The starting design was a minibinder of 82 residues, modelled with its third and fifth helices against a sulfurtransferase from a Gammaproteobacteria bacterium.

Target sequence: MALQLDKNGYLNDLEDWDEDAARQLAQLESIQLTEEHWELIELVRRYHMEFDHVPAMRPLVKWVKKIAGPGKGNSIYLHKLFPVSPARQLARISGLPKPTKCL

Starting design: ETVEEFLRSFGFSEKEIKENLKGFLKKPPEDREVYFRILKRYVKFAKDKREFIREFFEAIKEGPESFDKFIDLAEAYREANQ

In silico complex, binder last:
Amino acid sequence: MALQLDKNGYLNDLEDWDEDAARQLAQLESIQLTEEHWELIELVRRYHMEFDHVPAMRPLVKWVKKIAGPGKGNSIYLHKLFPVSPARQLARISGLPKPTKCL
Amino acid sequence: ETVEEFLRSFGFSEKEIKENLKGFLKKPPEDREVYFRILKRYVKFAKDKREFIREFFEAIKEGPESFDKFIDLAEAYREANQ
Repeated sequence: MALQLDKNGYLNDLEDWDEDAARQLAQLESIQLTEEHWELIELVRRYHMEFDHVPAMRPLVKWVKKIAGPGKGNSIYLHKLFPVSPARQLARISGLPKPTKCL
Repeated sequence: ETVEEFLRSFGFSEKEIKENLKGFLKKPPEDREVYFRILKRYVKFAKDKREFIREFFEAIKEGPESFDKFIDLAEAYREANQ
């Protein structure tokens, strides 16, 4: 099913997201999703569900560290998986709005 | 471009390069590529680029928590510079 995206490449309707949408969005970012990527996608969608916003880099690192430990909750690990801009790329692929500068 | 060549372009001596890279060179090759990509992303927003580079490599030597704190600060500078 073709994705409906805004001018910045984010899903127009967040309810349209599924695993196939995630793979298509990842392809647009030149990222092949692995188990490690899916873990972070789940974590950021959980953050959004709980706090009703999308984390910027600092809150994202802290959240991943809290849930998945310091081996994954660090800047190097996130940049390995999302090499251009982890908070932005993860939010887009996860079907979430663009991250805000606050928090 | 190698990290050594990059550092030379900021005026670091060979002695300074050797000292800065001690911790970095002990990292696995794939991690070194990630560190270098991060360095290049953030150094352009630093007010004092030479001091930023020294602190970047010092944070690598100090360990993952120190590096994360350093990158938090670097991100704040990037946001301030738009």

On the binder's third helix, D31 formed a salt bridge with target K80, while V34, Y35 and I38 covered a patch made of target I76, H79 and K80. Binder R41 hydrogen-bonded to the loop backbone at target P83 and V84. On the fifth helix, F67, D68 and I71 gathered around target S75, and D72 rested against target R58. All structures and binding effects described here were computed, not measured.

The first edit, R37->D, reversed the charge of a third-helix residue that only grazed target H79 and P83. The mutant was predicted to bind about as well as the starting design. The aspartate made no lasting contact, suggesting that this position contributed little. The edit was not kept.

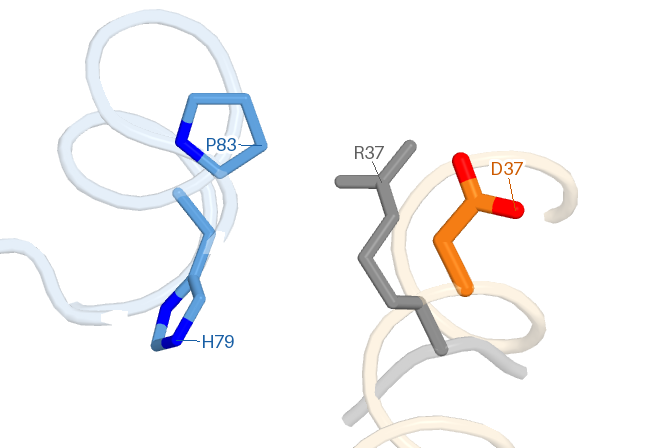
R37->D near target H79 and P83, with the old side chain in gray, the new one in orange and target residues in blue. Throughout, dashed lines are the polar contacts of just the one model drawn; the description keeps to bonds found in a majority of the models.

Y35->F/E65->H/E79->A removed the hydroxyl from a tyrosine lying against target I76 and replaced fifth-helix glutamates that brushed target K65 and K101. Against the starting design, predicted binding was weaker. The mutant could not be placed reliably on the target, so no single edit could be blamed, and all were dropped.

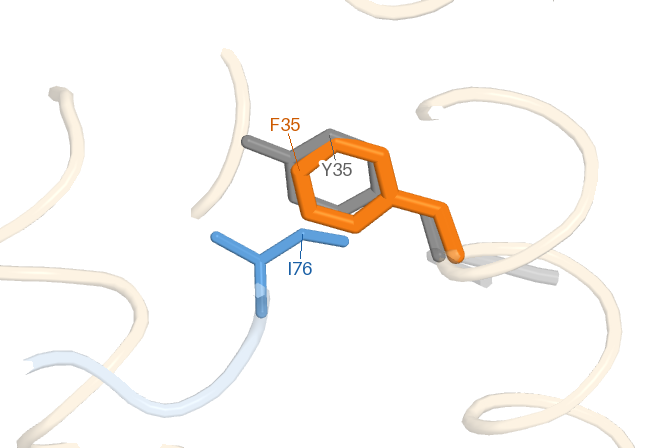
Y35->F beside target I76.

D68->Y replaced an aspartate that touched target N74 and hydrogen-bonded to the backbone and side chain of target S75. If this edit were made, binding would probably be compromised. No dependable model of the complex emerged. A small carboxylate suits closely spaced hydrogen-bond donors, and a bulky ring probably could not reproduce that fit. D68 stayed.

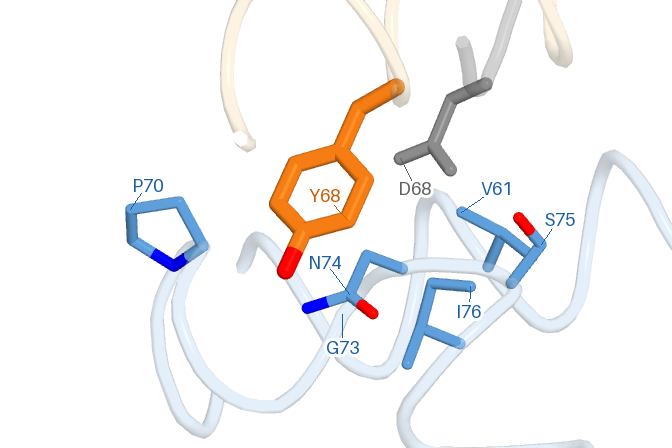
D68->Y among target V61, P70, G73, N74, S75 and I76.

D31->S shortened and neutralized the residue paired with target K80. The mutant was expected to bind less avidly than the starting design and was discarded. Its position on the target was uncertain. Serine plausibly gave up the salt bridge without offering any nonpolar contact in exchange.

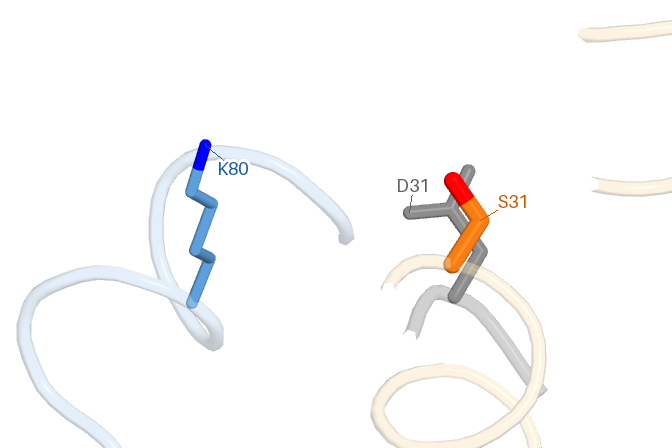
D31->S beside target K80.

I71->L moved the branch point of a side chain resting on target S75. Compared with the starting design, modelled binding was stronger. The leucine only skimmed target S75 and H79, while binder D31 gained contact with target I76. A subtle settling of the helices may have helped, though these contacts did not clearly explain the gain. This became the best design so far.

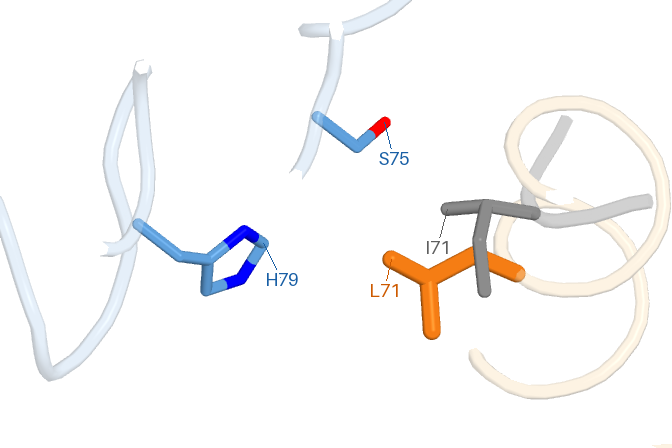
I71->L near target S75 and H79.

R41->Q replaced an arginine that hydrogen-bonded to the backbone of target P83 and leaned on target V84. With this edit, binding would probably be improved. Glutamine bonded to the backbone of target V84. Binder F67 and L71 settled against target S75 and H79, respectively, and binder E79 paired with target R88, although binder D72 lost a salt bridge to target R58. The shorter, neutral side chain may have let the binder seat better while still engaging the loop. The edit was carried forward.

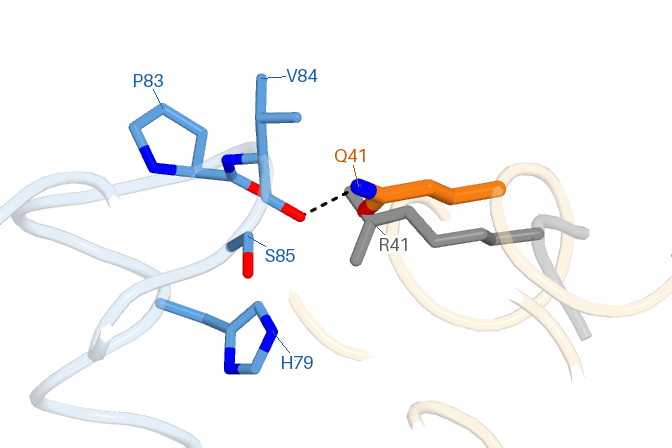
R41->Q alongside target H79, P83, V84 and S85.

E30->D/I38->F/L71->I altered a glutamate at the fringe of target K80 and nonpolar residues that both touched target H79. The mutant was predicted to bind less avidly than the best design so far. F38 reached target I76 as well as H79, but the binder shifted, I71 lost steady contact, and both Q41's hydrogen bond and E79's salt bridge disappeared. The larger ring may have displaced the helices, though the edits were not separated. None was kept.

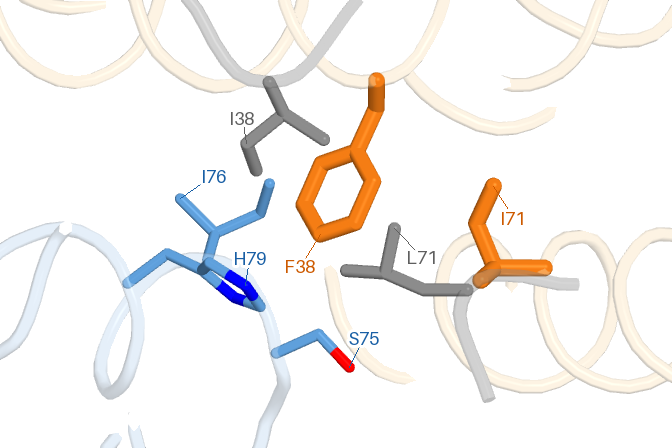
I38->F and L71->I near target S75, I76 and H79.

D72->F put an aromatic ring in place of the aspartate lying against target R58. Relative to the best design so far, computed binding was far weaker. The complex could not be modelled with confidence. This version of the binder apparently did not accommodate the ring, and the edit was set aside.

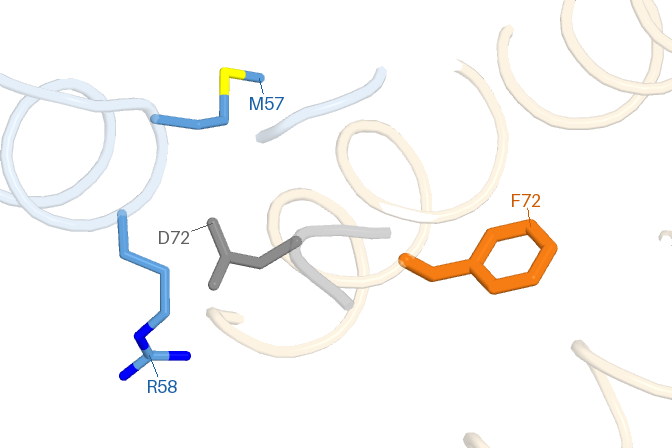
D72->F near target M57 and R58, with the mutant overlaid on the earlier design's pose.

L71->V shrank the side chain touching target H79. If it were made, binding would probably be essentially unchanged. Valine rested on target S75 instead, so one modest contact seemed to substitute for another. L71 was retained.

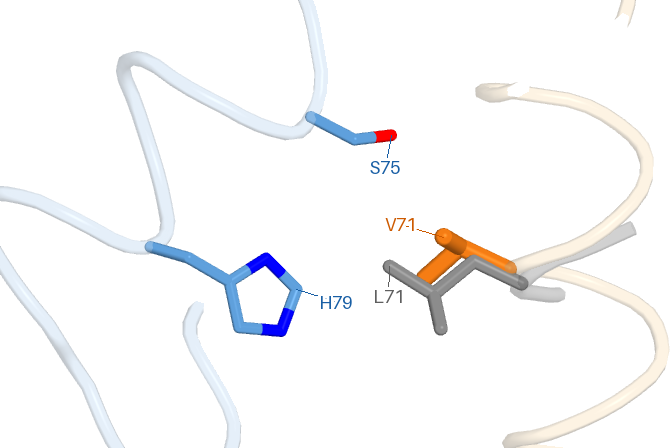
L71->V near target S75 and H79.

D72->N removed the charge beside target R58 while preserving the side chain's size. The mutant was expected to bind much as the best design so far did. Asparagine still lay against target R58, implying that a negative charge was not essential there. The edit was not adopted.

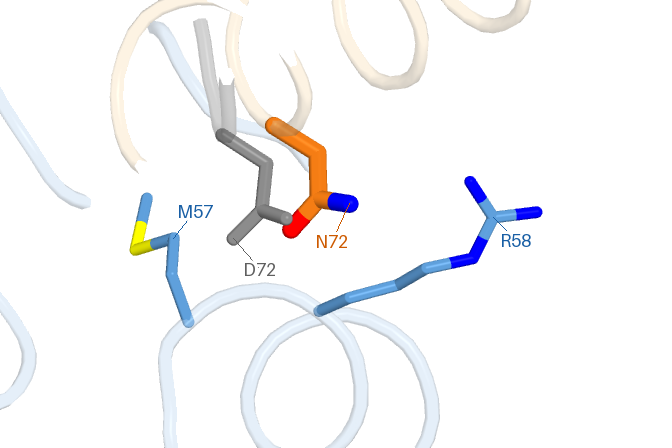
D72->N near target M57 and R58.

D31->Y/V34->Q/Y35->M rebuilt the third-helix face over target I76, where D31 also paired with target K80 and V34 also touched target H79 and K80. Against the best design so far, predicted binding was much weaker. No reliable binding arrangement was found. A polar glutamine in valine's snug site was one possible cause, but the other edits could have mattered as much. All were dropped.

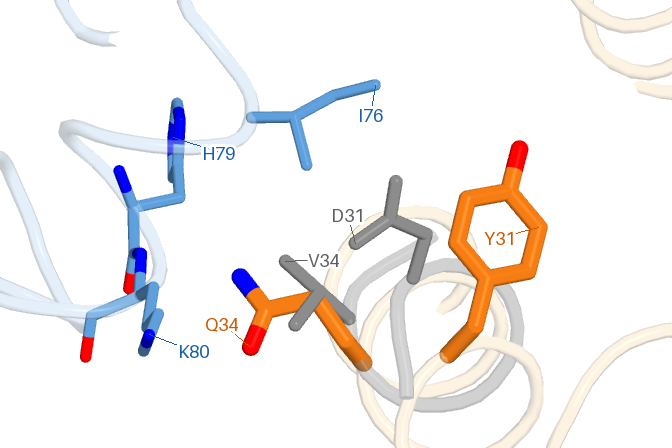
V34->Q and D31->Y facing target I76, H79 and K80.

D31->N/Q41->R/L71->F changed the binder's partners for target I76 and K80, the backbone of V84, and H79, respectively. If these edits were made, binding would probably suffer. N31 only brushed its neighbors, R41 bonded to the backbone of target P83, and F71 spread across target M57, S75 and H79. Binder D72 regained its salt bridge as E79 lost its own. The ring's broader contact apparently could not offset the other changes, and the mutant was discarded.

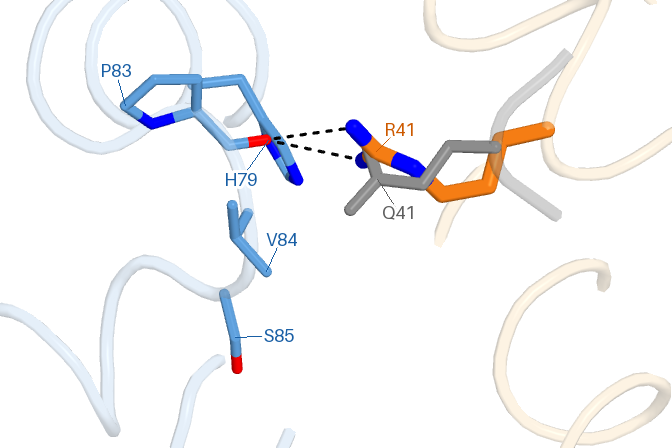
Q41->R alongside target H79, P83, V84 and S85.

V34->F/D68->Y placed rings at the valine nestled among target I76, H79 and K80 and at the aspartate bonded to target S75. The mutant was predicted to bind far less avidly than the best design so far and was not kept. Its placement was unresolved. D68->Y had already been unfavorable alone, and phenylalanine may have added crowding.

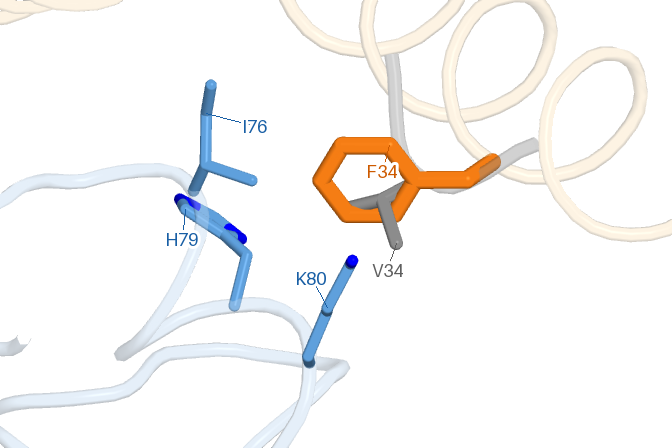
V34->F facing target I76, H79 and K80.

Y35->W/Q41->R/R78->F enlarged the ring on target I76 and replaced residues that each hydrogen-bonded to the backbone of target V84. Binder R78 had also sat near the like-charged target R88. Compared with the best design so far, modelled binding was much weaker, with no trustworthy pose. Lost loop bonding or excess bulk could have outweighed any relief of repulsion. The edits were dropped.

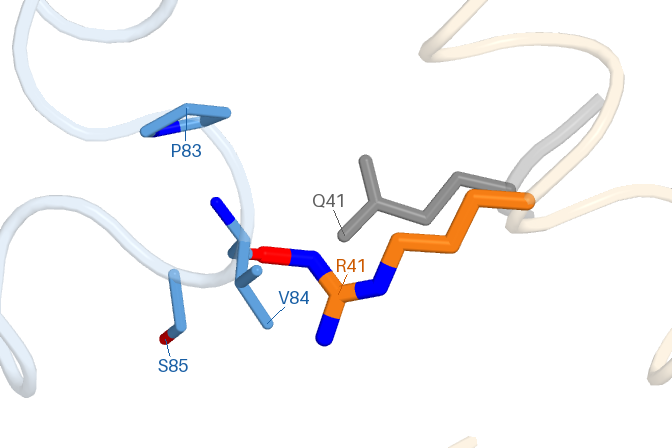
Q41->R beside target P83, V84 and S85.

V34->T/K69->D/Y77->L added polarity against target I76, H79 and K80, reversed a charge touching target R58, and replaced a tyrosine with no regular target contact. Together, these edits would probably compromise binding. T34 kept valine's neighbors, but neither D69 nor L77 engaged the target, and binder F67 and L71 lost contact with target S75 and H79. The fifth helix seemed to have loosened, so a charge opposite to the target's did not guarantee a pairing. None was retained.

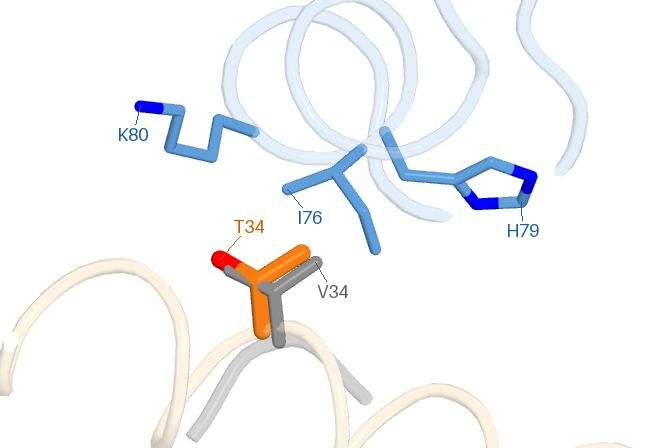
V34->T facing target I76, H79 and K80.

E75->L replaced a fifth-helix glutamate that formed a salt bridge with target R88. The mutant was expected to bind less avidly than the best design so far. Leucine touched target M57, binder R37 met target P83, and binder D72 paired with target R58. However, binder E79 also lost its bridge to target R88, and binder F67 left target S75. The new contacts probably did not repay these losses, and E75 stayed.

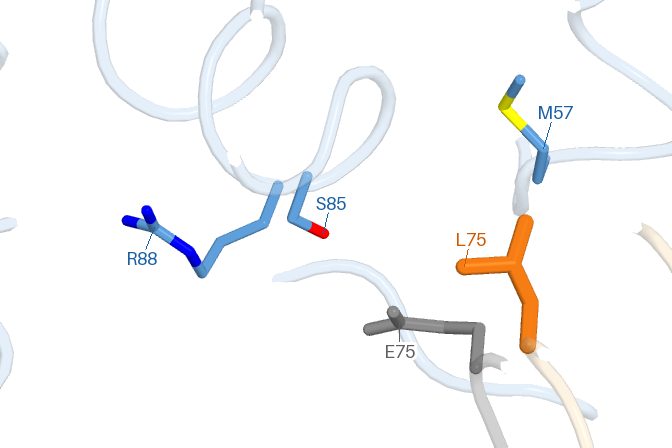
E75->L among target M57, S85 and R88.

E30->D/Y35->A shortened the glutamate grazing target K80 and removed the ring lying on target I76. Against the best design so far, predicted binding was far stronger. D30 had no lasting contact and A35 only skimmed target I76, which binder K27 now reached. Binder D31 lost its salt bridge, and L71 its contact with target H79. Removing bulk may have let the third helix sit more comfortably, but neither edit was tested alone and the contacts left the size of the gain unexplained. Both were carried forward.

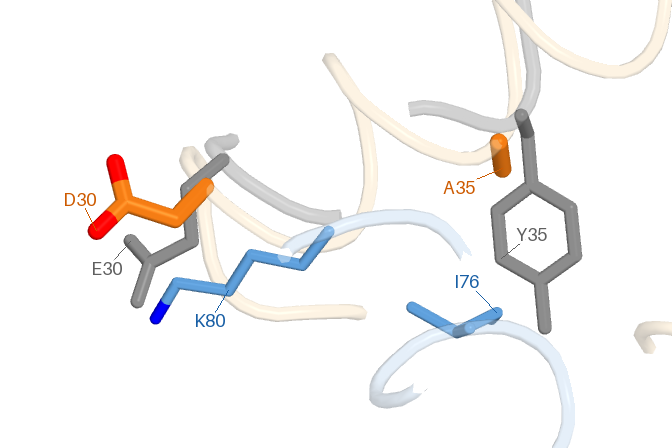
Y35->A and E30->D near target I76 and K80.

D72->Y introduced a phenol ring where aspartate still rested on target R58. If this edit were made, binding would probably be severely compromised. No convincing pose was obtained. As with the earlier phenylalanine, a ring introduced here on its own seemed hard to accommodate, and the edit was discarded.

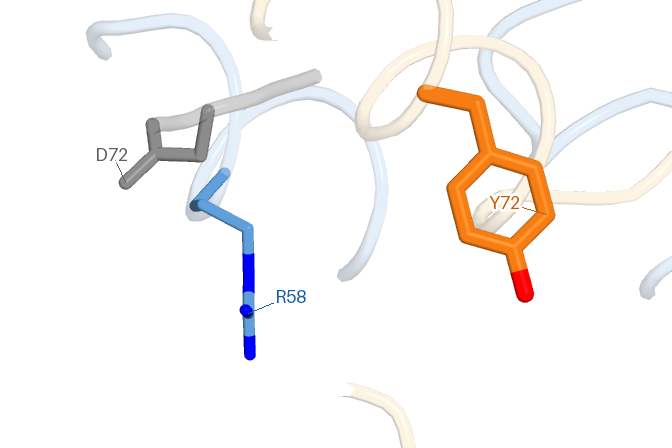
D72->Y beside target R58, with the mutant overlaid on the earlier design's pose.

D31->I/D72->F/A76->K replaced the aspartates touching target I76 and R58, along with a fifth-helix alanine that made no steady contact. The mutant was predicted to bind more avidly than the best design so far. I31 lay against target I76, F72 covered target M57, R58 and V61, and K76 remained unengaged. Binder Y42 met target H79, D68 met target N74, and Q41 bonded to the backbone of target P83. Binder K27 left target I76, while E75 and R78 both parted from target R88. Better nonpolar coverage plausibly helped, yet D72->F alone had been very unfavorable in an earlier design, so its value seemed to depend on the surrounding edits. All were kept.

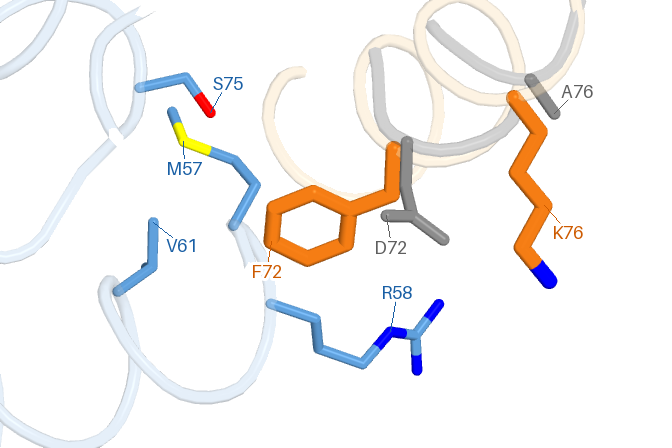
D72->F and A76->K near target M57, R58, V61 and S75.

This mutant was the best design overall. It carried E30->D/D31->I/Y35->A/R41->Q/I71->L/D72->F/A76->K, had a confidently modelled interface, and was predicted to bind far more strongly than the starting design.

Final design: ETVEEFLRSFGFSEKEIKENLKGFLKKPPDIREVAFRILKQYVKFAKDKREFIREFFEAIKEGPESFDKFLFLAEKYREANQ

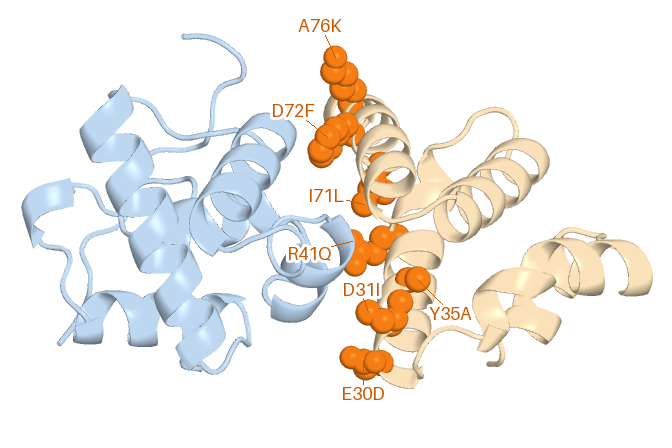
The whole final complex, with the target in pale blue, the binder in pale orange and side chains that differ from the start as orange spheres.

For this target, the predictions favored compact nonpolar side chains over target I76, H79 and K80, supplied by binder I31, V34 and I38, with alanine at position 35. Mutants carrying larger or more polar residues at 34, or other bulky ones at 35, fared worse, though always with accompanying edits. Around target S75, the models favored a small hydrogen-bond acceptor, binder D68, flanked by F67 and by leucine or valine at 71. Tyrosine at 68 was one to avoid.

The target's P83 and V84 loop offered backbone hydrogen bonds to binder Q41 and R78, with glutamine preferred over arginine at 41. The patch at target M57, R58 and V61 accepted binder F72 only in the final combination, and rings introduced there alone were strongly disfavored. Salt bridges to target K80 and R88 were absent from the final interface, but single edits that removed them were unfavorable in earlier designs. The predictions thus favored giving up such pairings only when the rest of the interface compensated.